# Designing a minibinder for a bacterial YhcH/YjgK/YiaL family protein

Target sequence: MIFGNVSNEFFDQQIAVLPAALQSAIRFLKENDLVAHEPGRFDIELGGVPMILQVLDLNTAPRETLRPEIHRKNIDVQFLAAGGPERAGYYNDDRTNQVDEDLLDTPRDILFYHNNPNAPEGTIELVPGTYAVYFPWDVHIPAVQTGASPAPIRKIVIKVPMSACAPAAEN

Starting binder: GGDVSEDQELQLEINDVVGKEFIAKHPEKKKSFRKALRNNFGAKLSSKDRRELYDAMENPDLSVDDKVKVLEKIFGVKI

Computed backbone of the complex, before any changes:
């Protein structure tokens, strides 16, 4: 997993090491007023790659109420446009976690694990402008509450096809 | 399940099925429609309420206006 902030002075250097499809998605987050954007799900095309944009108004929830999740077909580029504070948990998928719900063969492209108290979970704190990239091997737990009460968030998700980030075969 | 992941999917479904068409038909109601969706998810919504919303969105016999009436009933608001 990779994270940063679109307002960081090293932004151009940070994204330049990523696959072109991810650069396009993260640059879209920087260059568009996503606080003012209509909520919903939108088919978009960035750098010639079809992607899905999700614009959501959510509330954070206590960590223990949230299920760890993965995707197979898509990379999640997640972004806090406004609100918070928000926390996200993550750990490497070693495929030893117990499956709670498998929706990978559906349009949702998601699998939920049961919570594993022994997972080596790392955390990030999100402020407005923070982005996080979750590959198919990144178990992630977004929208985690940090205070005593839920916090409203304007959350952005761009679904980037994993196939668009694979290295081209060499002759 | 986390209510946040189910609320996320339900918001996306409502916007896909009714949001764009309803706002095109009733542009003066855009602000109230957006406010209703923004304010009425989370712990306020029971599993039964979520199921009723999904069933209404998937019901081909309901008009866009009828689907929004289901939203009004479940959220307890006027749009």

Nothing here is measured in an assay: all structures and effects on binding are a model's predictions.

## The two helices and the adjoining loop

Q: Is a gain, a loss or no change in binding predicted from L12V?

A: A loss. Leu12, in the binder's first helix, packs against the target's Gly40, Arg41, Gln54 and Leu56. Valine reaches only Arg41 and Gln54, and the binder's Glu6 and Glu9 each lose a salt bridge. Valine is probably too short, and the starting binder remains the parent sequence.

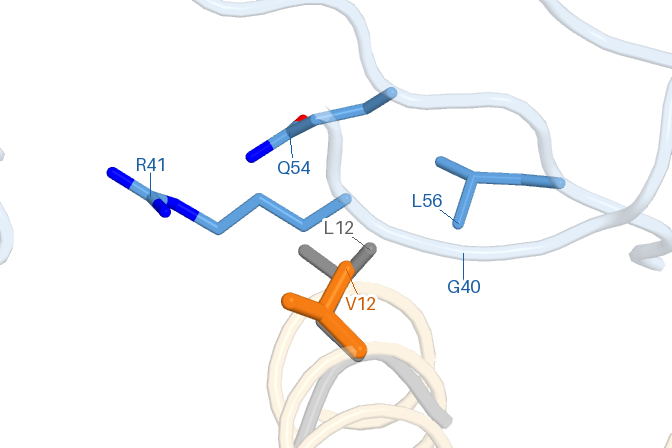
L12V, with the old side chain gray, the new one orange, and target residues Gly40, Arg41, Gln54 and Leu56 blue. Throughout, dashed lines are the polar contacts of just the one model drawn; the description keeps to bonds found in a majority of the models.

Q: How does the loop mutation F41M affect predicted affinity?

A: It has no discernible effect. Phenylalanine and methionine both merely graze the target's Asn59, and the mutation is not kept.

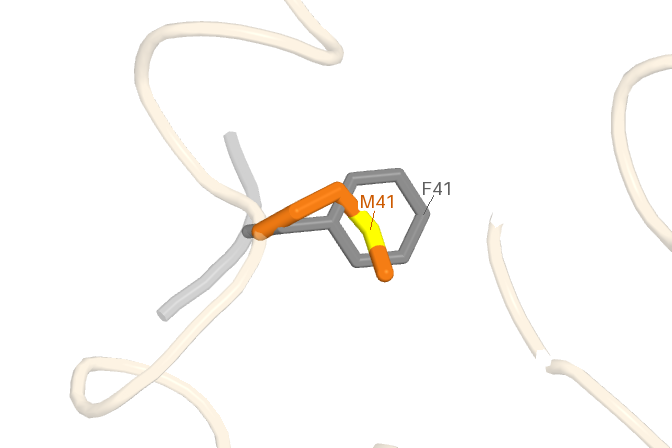
F41M, with no target residue close enough to draw.

Q: What is the expected affinity change for N15L/R34Y/F41M?

A: An increase, making this the parent sequence. Leu15 keeps asparagine's contact with the target's Gly40 and adds Pro39. In the second helix, Tyr34 trades arginine's salt bridge to the target's Glu38 for a hydrogen bond and packing, while still resting on Pro39. Met41 hardly touches the target. Better packing around the proline is plausible, but this trial cannot credit any single mutation.

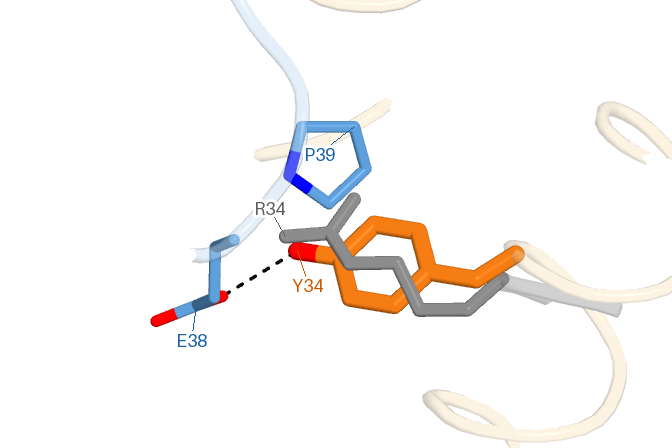
R34Y beside the target's Glu38 and Pro39.

Q: Is E6W a predicted improvement over the parent sequence?

A: No, a step backward. Glu6, early in the first helix, forms salt bridges with the target's Arg67 and Arg108, though it also lies near the like-charged Glu101. Tryptophan finds no stable contact, and the binder shifts, its Val4 leaving the target's Leu66 and its Ser5 leaving Glu69 and Phe112. The acid seems to hold this end in place.

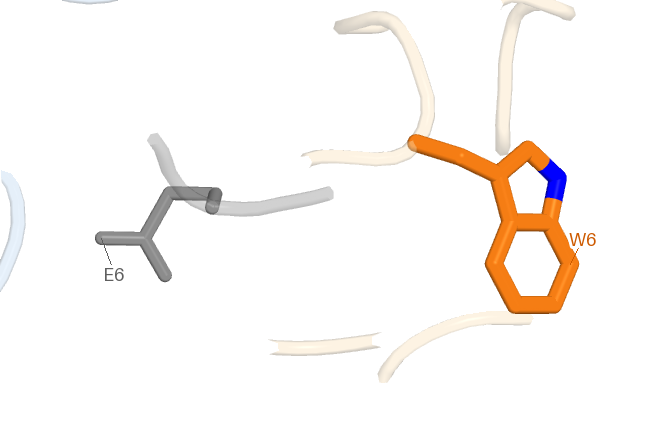
E6W, with the old binder overlaid on the new pose and no target residue near enough to draw.

Q: Does the model give a gain, a loss or no change for D16N?

A: A loss. Farther along the first helix, Asp16 packs against the target's Arg41 and forms a salt bridge with it. Asparagine, similar in size but neutral, keeps no lasting contact, suggesting that the charge matters.

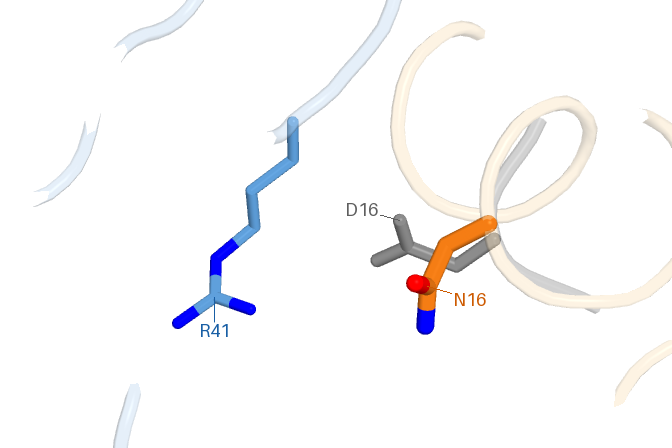
D16N beside the target's Arg41.

## Along the target's strand from Gln54 to Asn59

Q: What effect does R38G have on computed affinity?

A: Affinity increases, and Gly38 joins the parent sequence. Arg38, in the second helix, rests against the target's Asp57, which glycine only brushes. However, the binder's Asn39 and Met41 gain backbone hydrogen bonds to the target's Asn59, and Met41 now packs against Leu58. Removing the side chain probably lets the backbone settle against the strand.

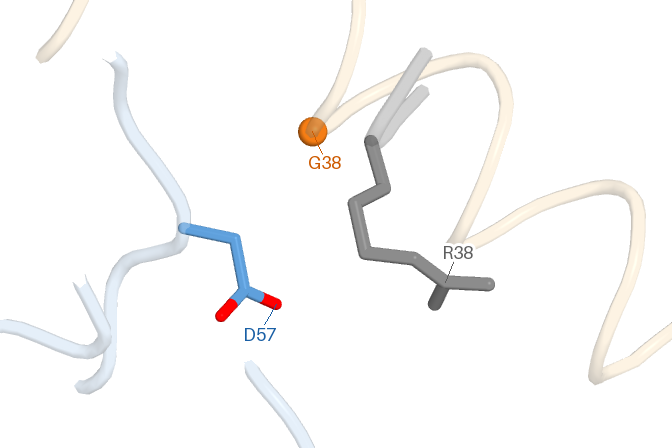
R38G beside the target's Asp57.

Q: What affinity change is expected for Q8L?

A: A decrease. Gln8, in the first helix, touches the target's Leu56, while leucine touches both Leu56 and Leu58. Extra hydrophobic contact looks favorable, so the contacts do not explain this result.

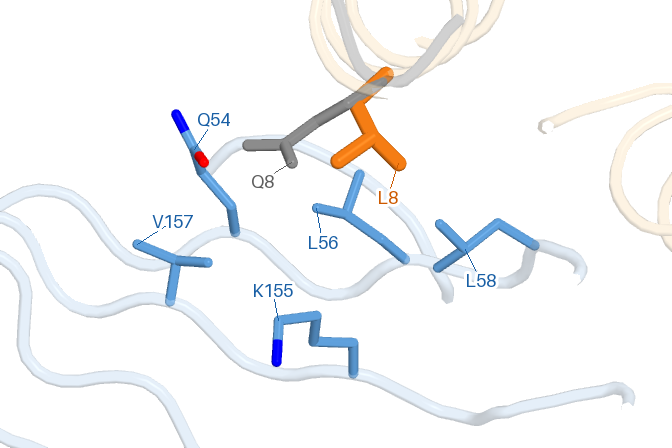
Q8L among the target's Gln54, Leu56, Leu58, Lys155 and Val157.

Q: Is E13R predicted to bind better than the parent sequence?

A: No, it is on par. Either side chain at this first-helix position only skims the target's Arg41, which may be why reversing the charge matters little. Glu13 stays.

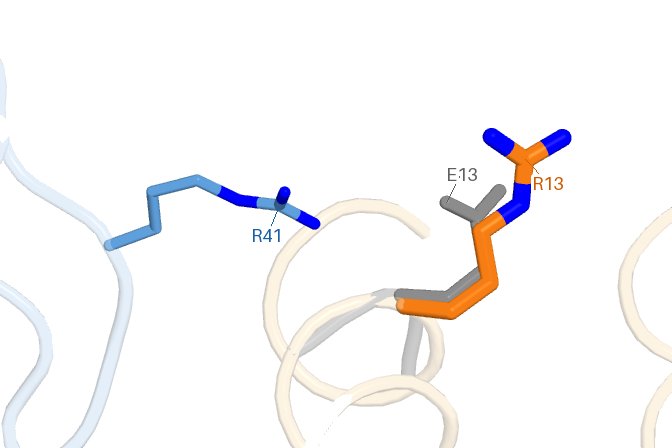
E13R near the target's Arg41.

Q: Should we expect a gain, a loss or no change from A43F?

A: A predicted loss. Ala43, in the binder's loop, lightly touches the target's Ala61, whereas phenylalanine finds no steady partner. So small a change in contacts leaves the cause unclear.

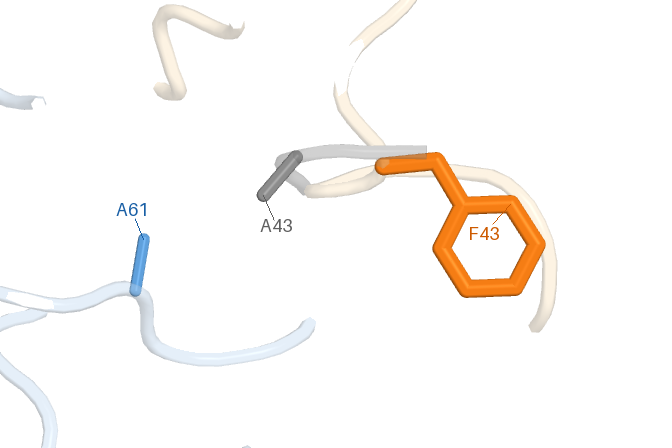
A43F near the target's Ala61.

Q: How does Q8M affect modelled affinity?

A: Affinity increases, and Met8 enters the parent sequence. Methionine keeps glutamine's contact with the target's Leu56 and adds Leu58, while the binder's Glu13 gains a salt bridge to the target's Arg41. Leucine reaches the same pair yet fares worse, so methionine's flexible, unbranched shape may matter more than hydrophobicity alone.

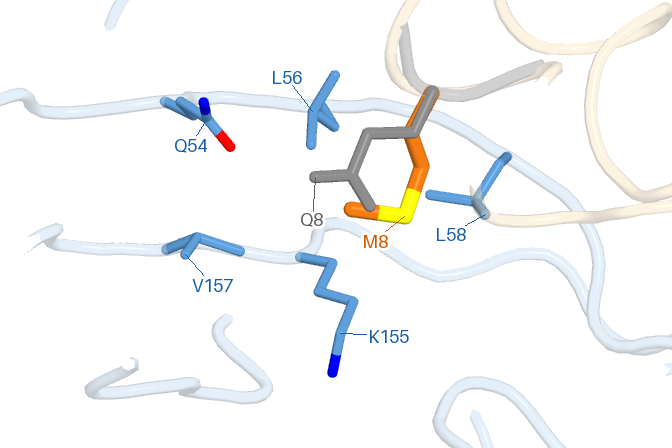
Q8M among the target's Gln54, Leu56, Leu58, Lys155 and Val157.

## The binder's loop and the helices before it

Q: What is the expected affinity change for G42E?

A: A large decrease. The loop's Gly42 lies lightly along the target from Leu58 to Ala61. Glutamate packs against the target's Asn59 and hydrogen-bonds to it, but the binder's Asn39 and Met41 lose their backbone bonds there, and Met41 leaves Leu58. The new side chain apparently displaces more than it contributes.

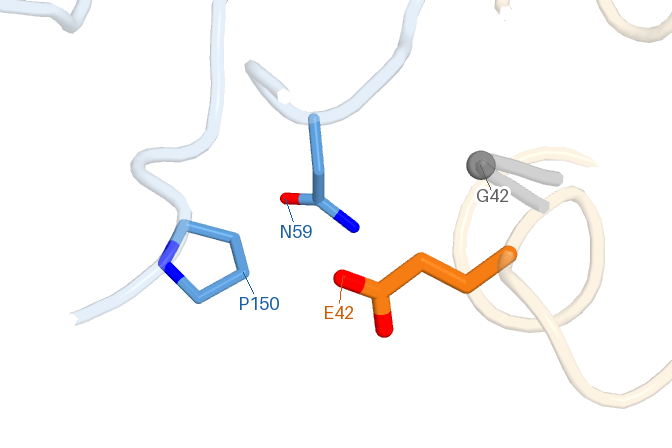
G42E with the target's Asn59 and Pro150, the old binder overlaid on the new pose.

Q: Does G42Y improve on the parent sequence in predicted binding?

A: No, it is a long step backward. Tyrosine replaces glycine's light touch with no stable contact, and the same backbone bonds and Met41 packing disappear. Similar damage from such different side chains points to a lack of room.

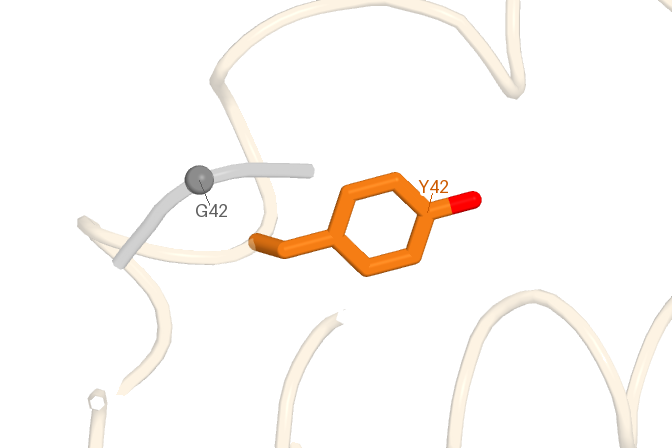
G42Y, with the old binder overlaid on the new pose and no target residue within drawing distance.

Q: Is a gain, a loss or no change predicted from L12Y/L15M/G42L?

A: A large loss. In the parent sequence, Leu12 and Leu15 meet the target around Gly40, and Gly42 lies by the target's Asn59. The variant cannot be placed reliably, so there are no new contacts to compare. Earlier trials make replacing Gly42 a suspect, but the three effects cannot be separated.

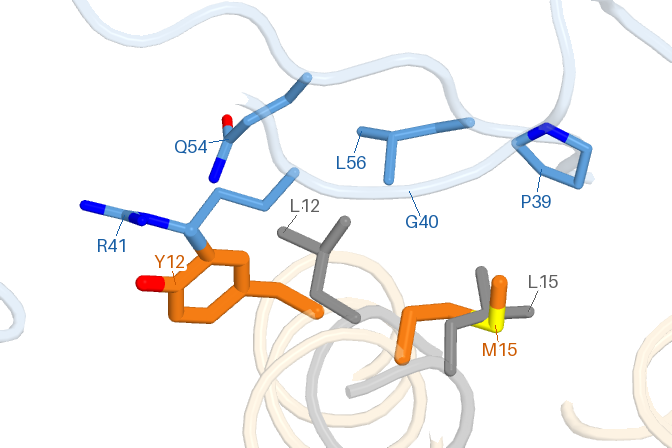
L12Y/L15M with the target's Pro39, Gly40, Arg41, Gln54 and Leu56.

Q: What does G42H do to computed affinity?

A: Affinity falls sharply. Where glycine only grazes the target's Asn59, histidine packs against it and forms a hydrogen bond. Again the binder's Asn39 and Met41 lose their backbone bonds, and Met41 its packing. Bulk, whatever its chemistry, seems to be the problem.

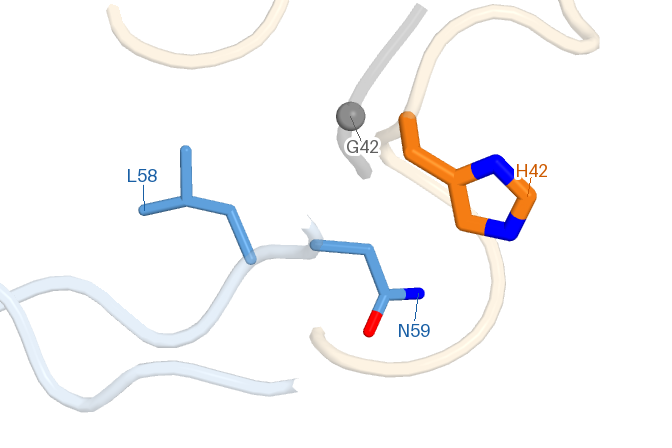
G42H beside the target's Leu58 and Asn59.

Q: What change in affinity is expected for G38Y?

A: A large decrease. Unlike glycine, tyrosine packs against the target's Asp57, Leu58 and Asn59, and hydrogen-bonds to the last. Yet the backbone bonds and Met41 packing that arrive with R38G vanish. Like arginine, tyrosine probably props the second helix away from the strand.

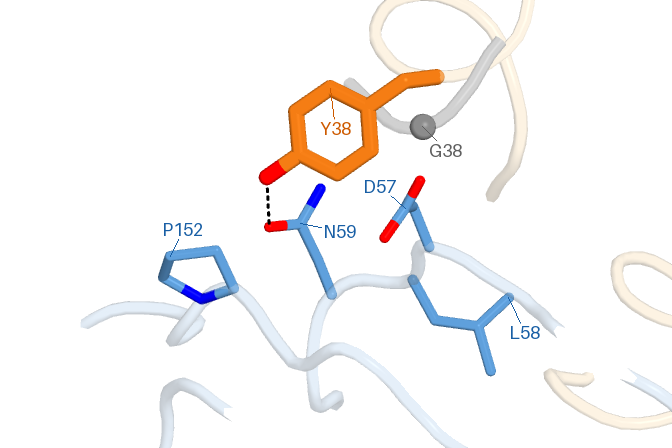
G38Y among the target's Asp57, Leu58, Asn59 and Pro152.

Q: Is N39A a predicted improvement over the parent sequence?

A: No, it is about level, so Asn39 stays. This second-helix residue bonds to the target's Asn59 through its backbone, and alanine does the same, suggesting that the side chain matters little.

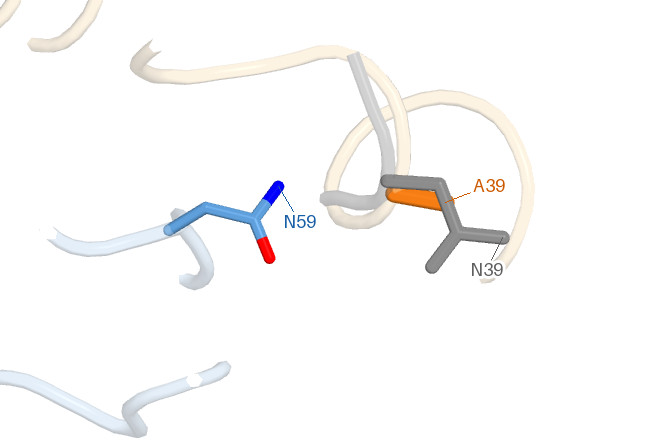
N39A beside the target's Asn59.

Q: Gain, loss or no change in modelled binding from L15Q?

A: A large loss. Leu15 covers the target's Pro39 and Gly40. Glutamine still touches Pro39 but exchanges packing on Gly40 for a hydrogen bond to its backbone. That bond probably cannot repay the cost of taking a polar amide out of water.

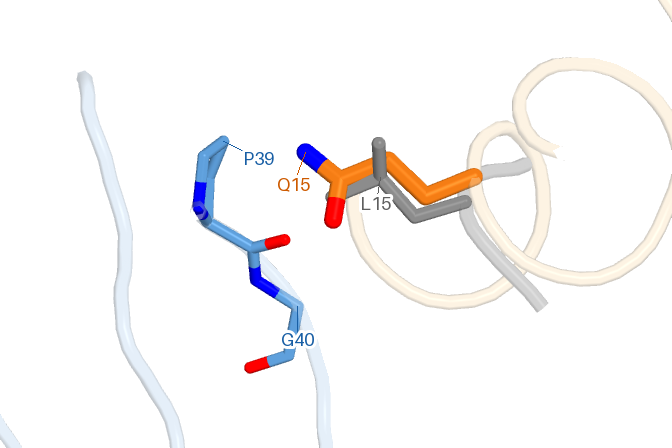
L15Q beside the target's Pro39 and Gly40.

Q: How does D3S/M41W/G42Q affect predicted affinity?

A: Affinity drops steeply. Near the binder's start, Ser3 lacks aspartate's salt bridge to the target's Arg67. Neither Trp41 nor Gln42 holds a steady contact, so Met41's packing on the target's Leu58 and the backbone bonds to Asn59 are gone. The binder's Glu6 also loses its bridge to Arg108. This resembles other Gly42 replacements, though any of the mutations may contribute.

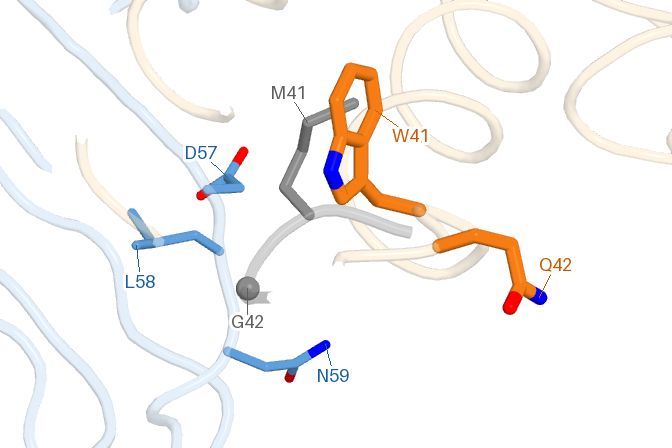
M41W/G42Q with the target's Asp57, Leu58 and Asn59.

## The whole interface

The best design carries Q8M/N15L/R34Y/R38G/F41M and is predicted to bind far better than the starting binder.

Final sequence: GGDVSEDMELQLEILDVVGKEFIAKHPEKKKSFYKALGNNMGAKLSSKDRRELYDAMENPDLSVDDKVKVLEKIFGVKI

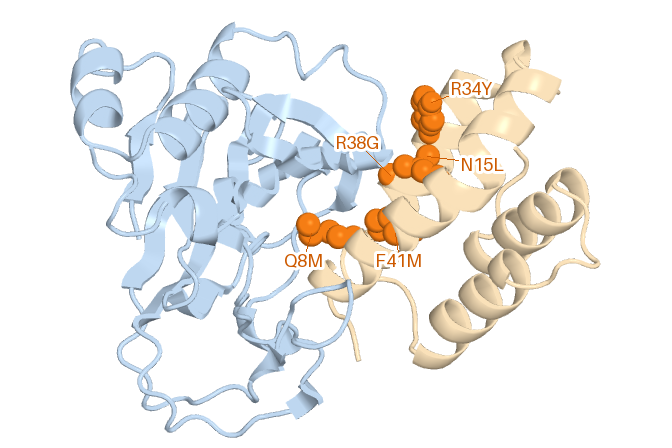
The final complex, with the target pale blue, the binder pale orange, and side chains that differ from the start as orange spheres.

The predictions favor a first helix with a nonpolar face: methionine at position 8 against the target's Leu56 and Leu58, leucine at 12 spanning Gly40, Arg41, Gln54 and Leu56, and leucine at 15 over Pro39 and Gly40. Around it they favor acids facing the target's arginines, notably Glu6 toward Arg108 and Asp16 toward Arg41. The binder's Tyr34 fits against the target's Glu38 and Pro39, although its contribution is never isolated.

Beside the target's Asn59, the predictions favor glycine at binder positions 38 and 42, apparently so that the backbone at 39 and 41 can hydrogen-bond and Met41 can reach the target's Leu58. They disfavor leucine at 8, a shorter side chain at 12, a polar amide at 15, phenylalanine at 43 and losing the acids at 6 or 16. They strongly disfavor bulk at 38 or 42, even when it makes new contacts of its own.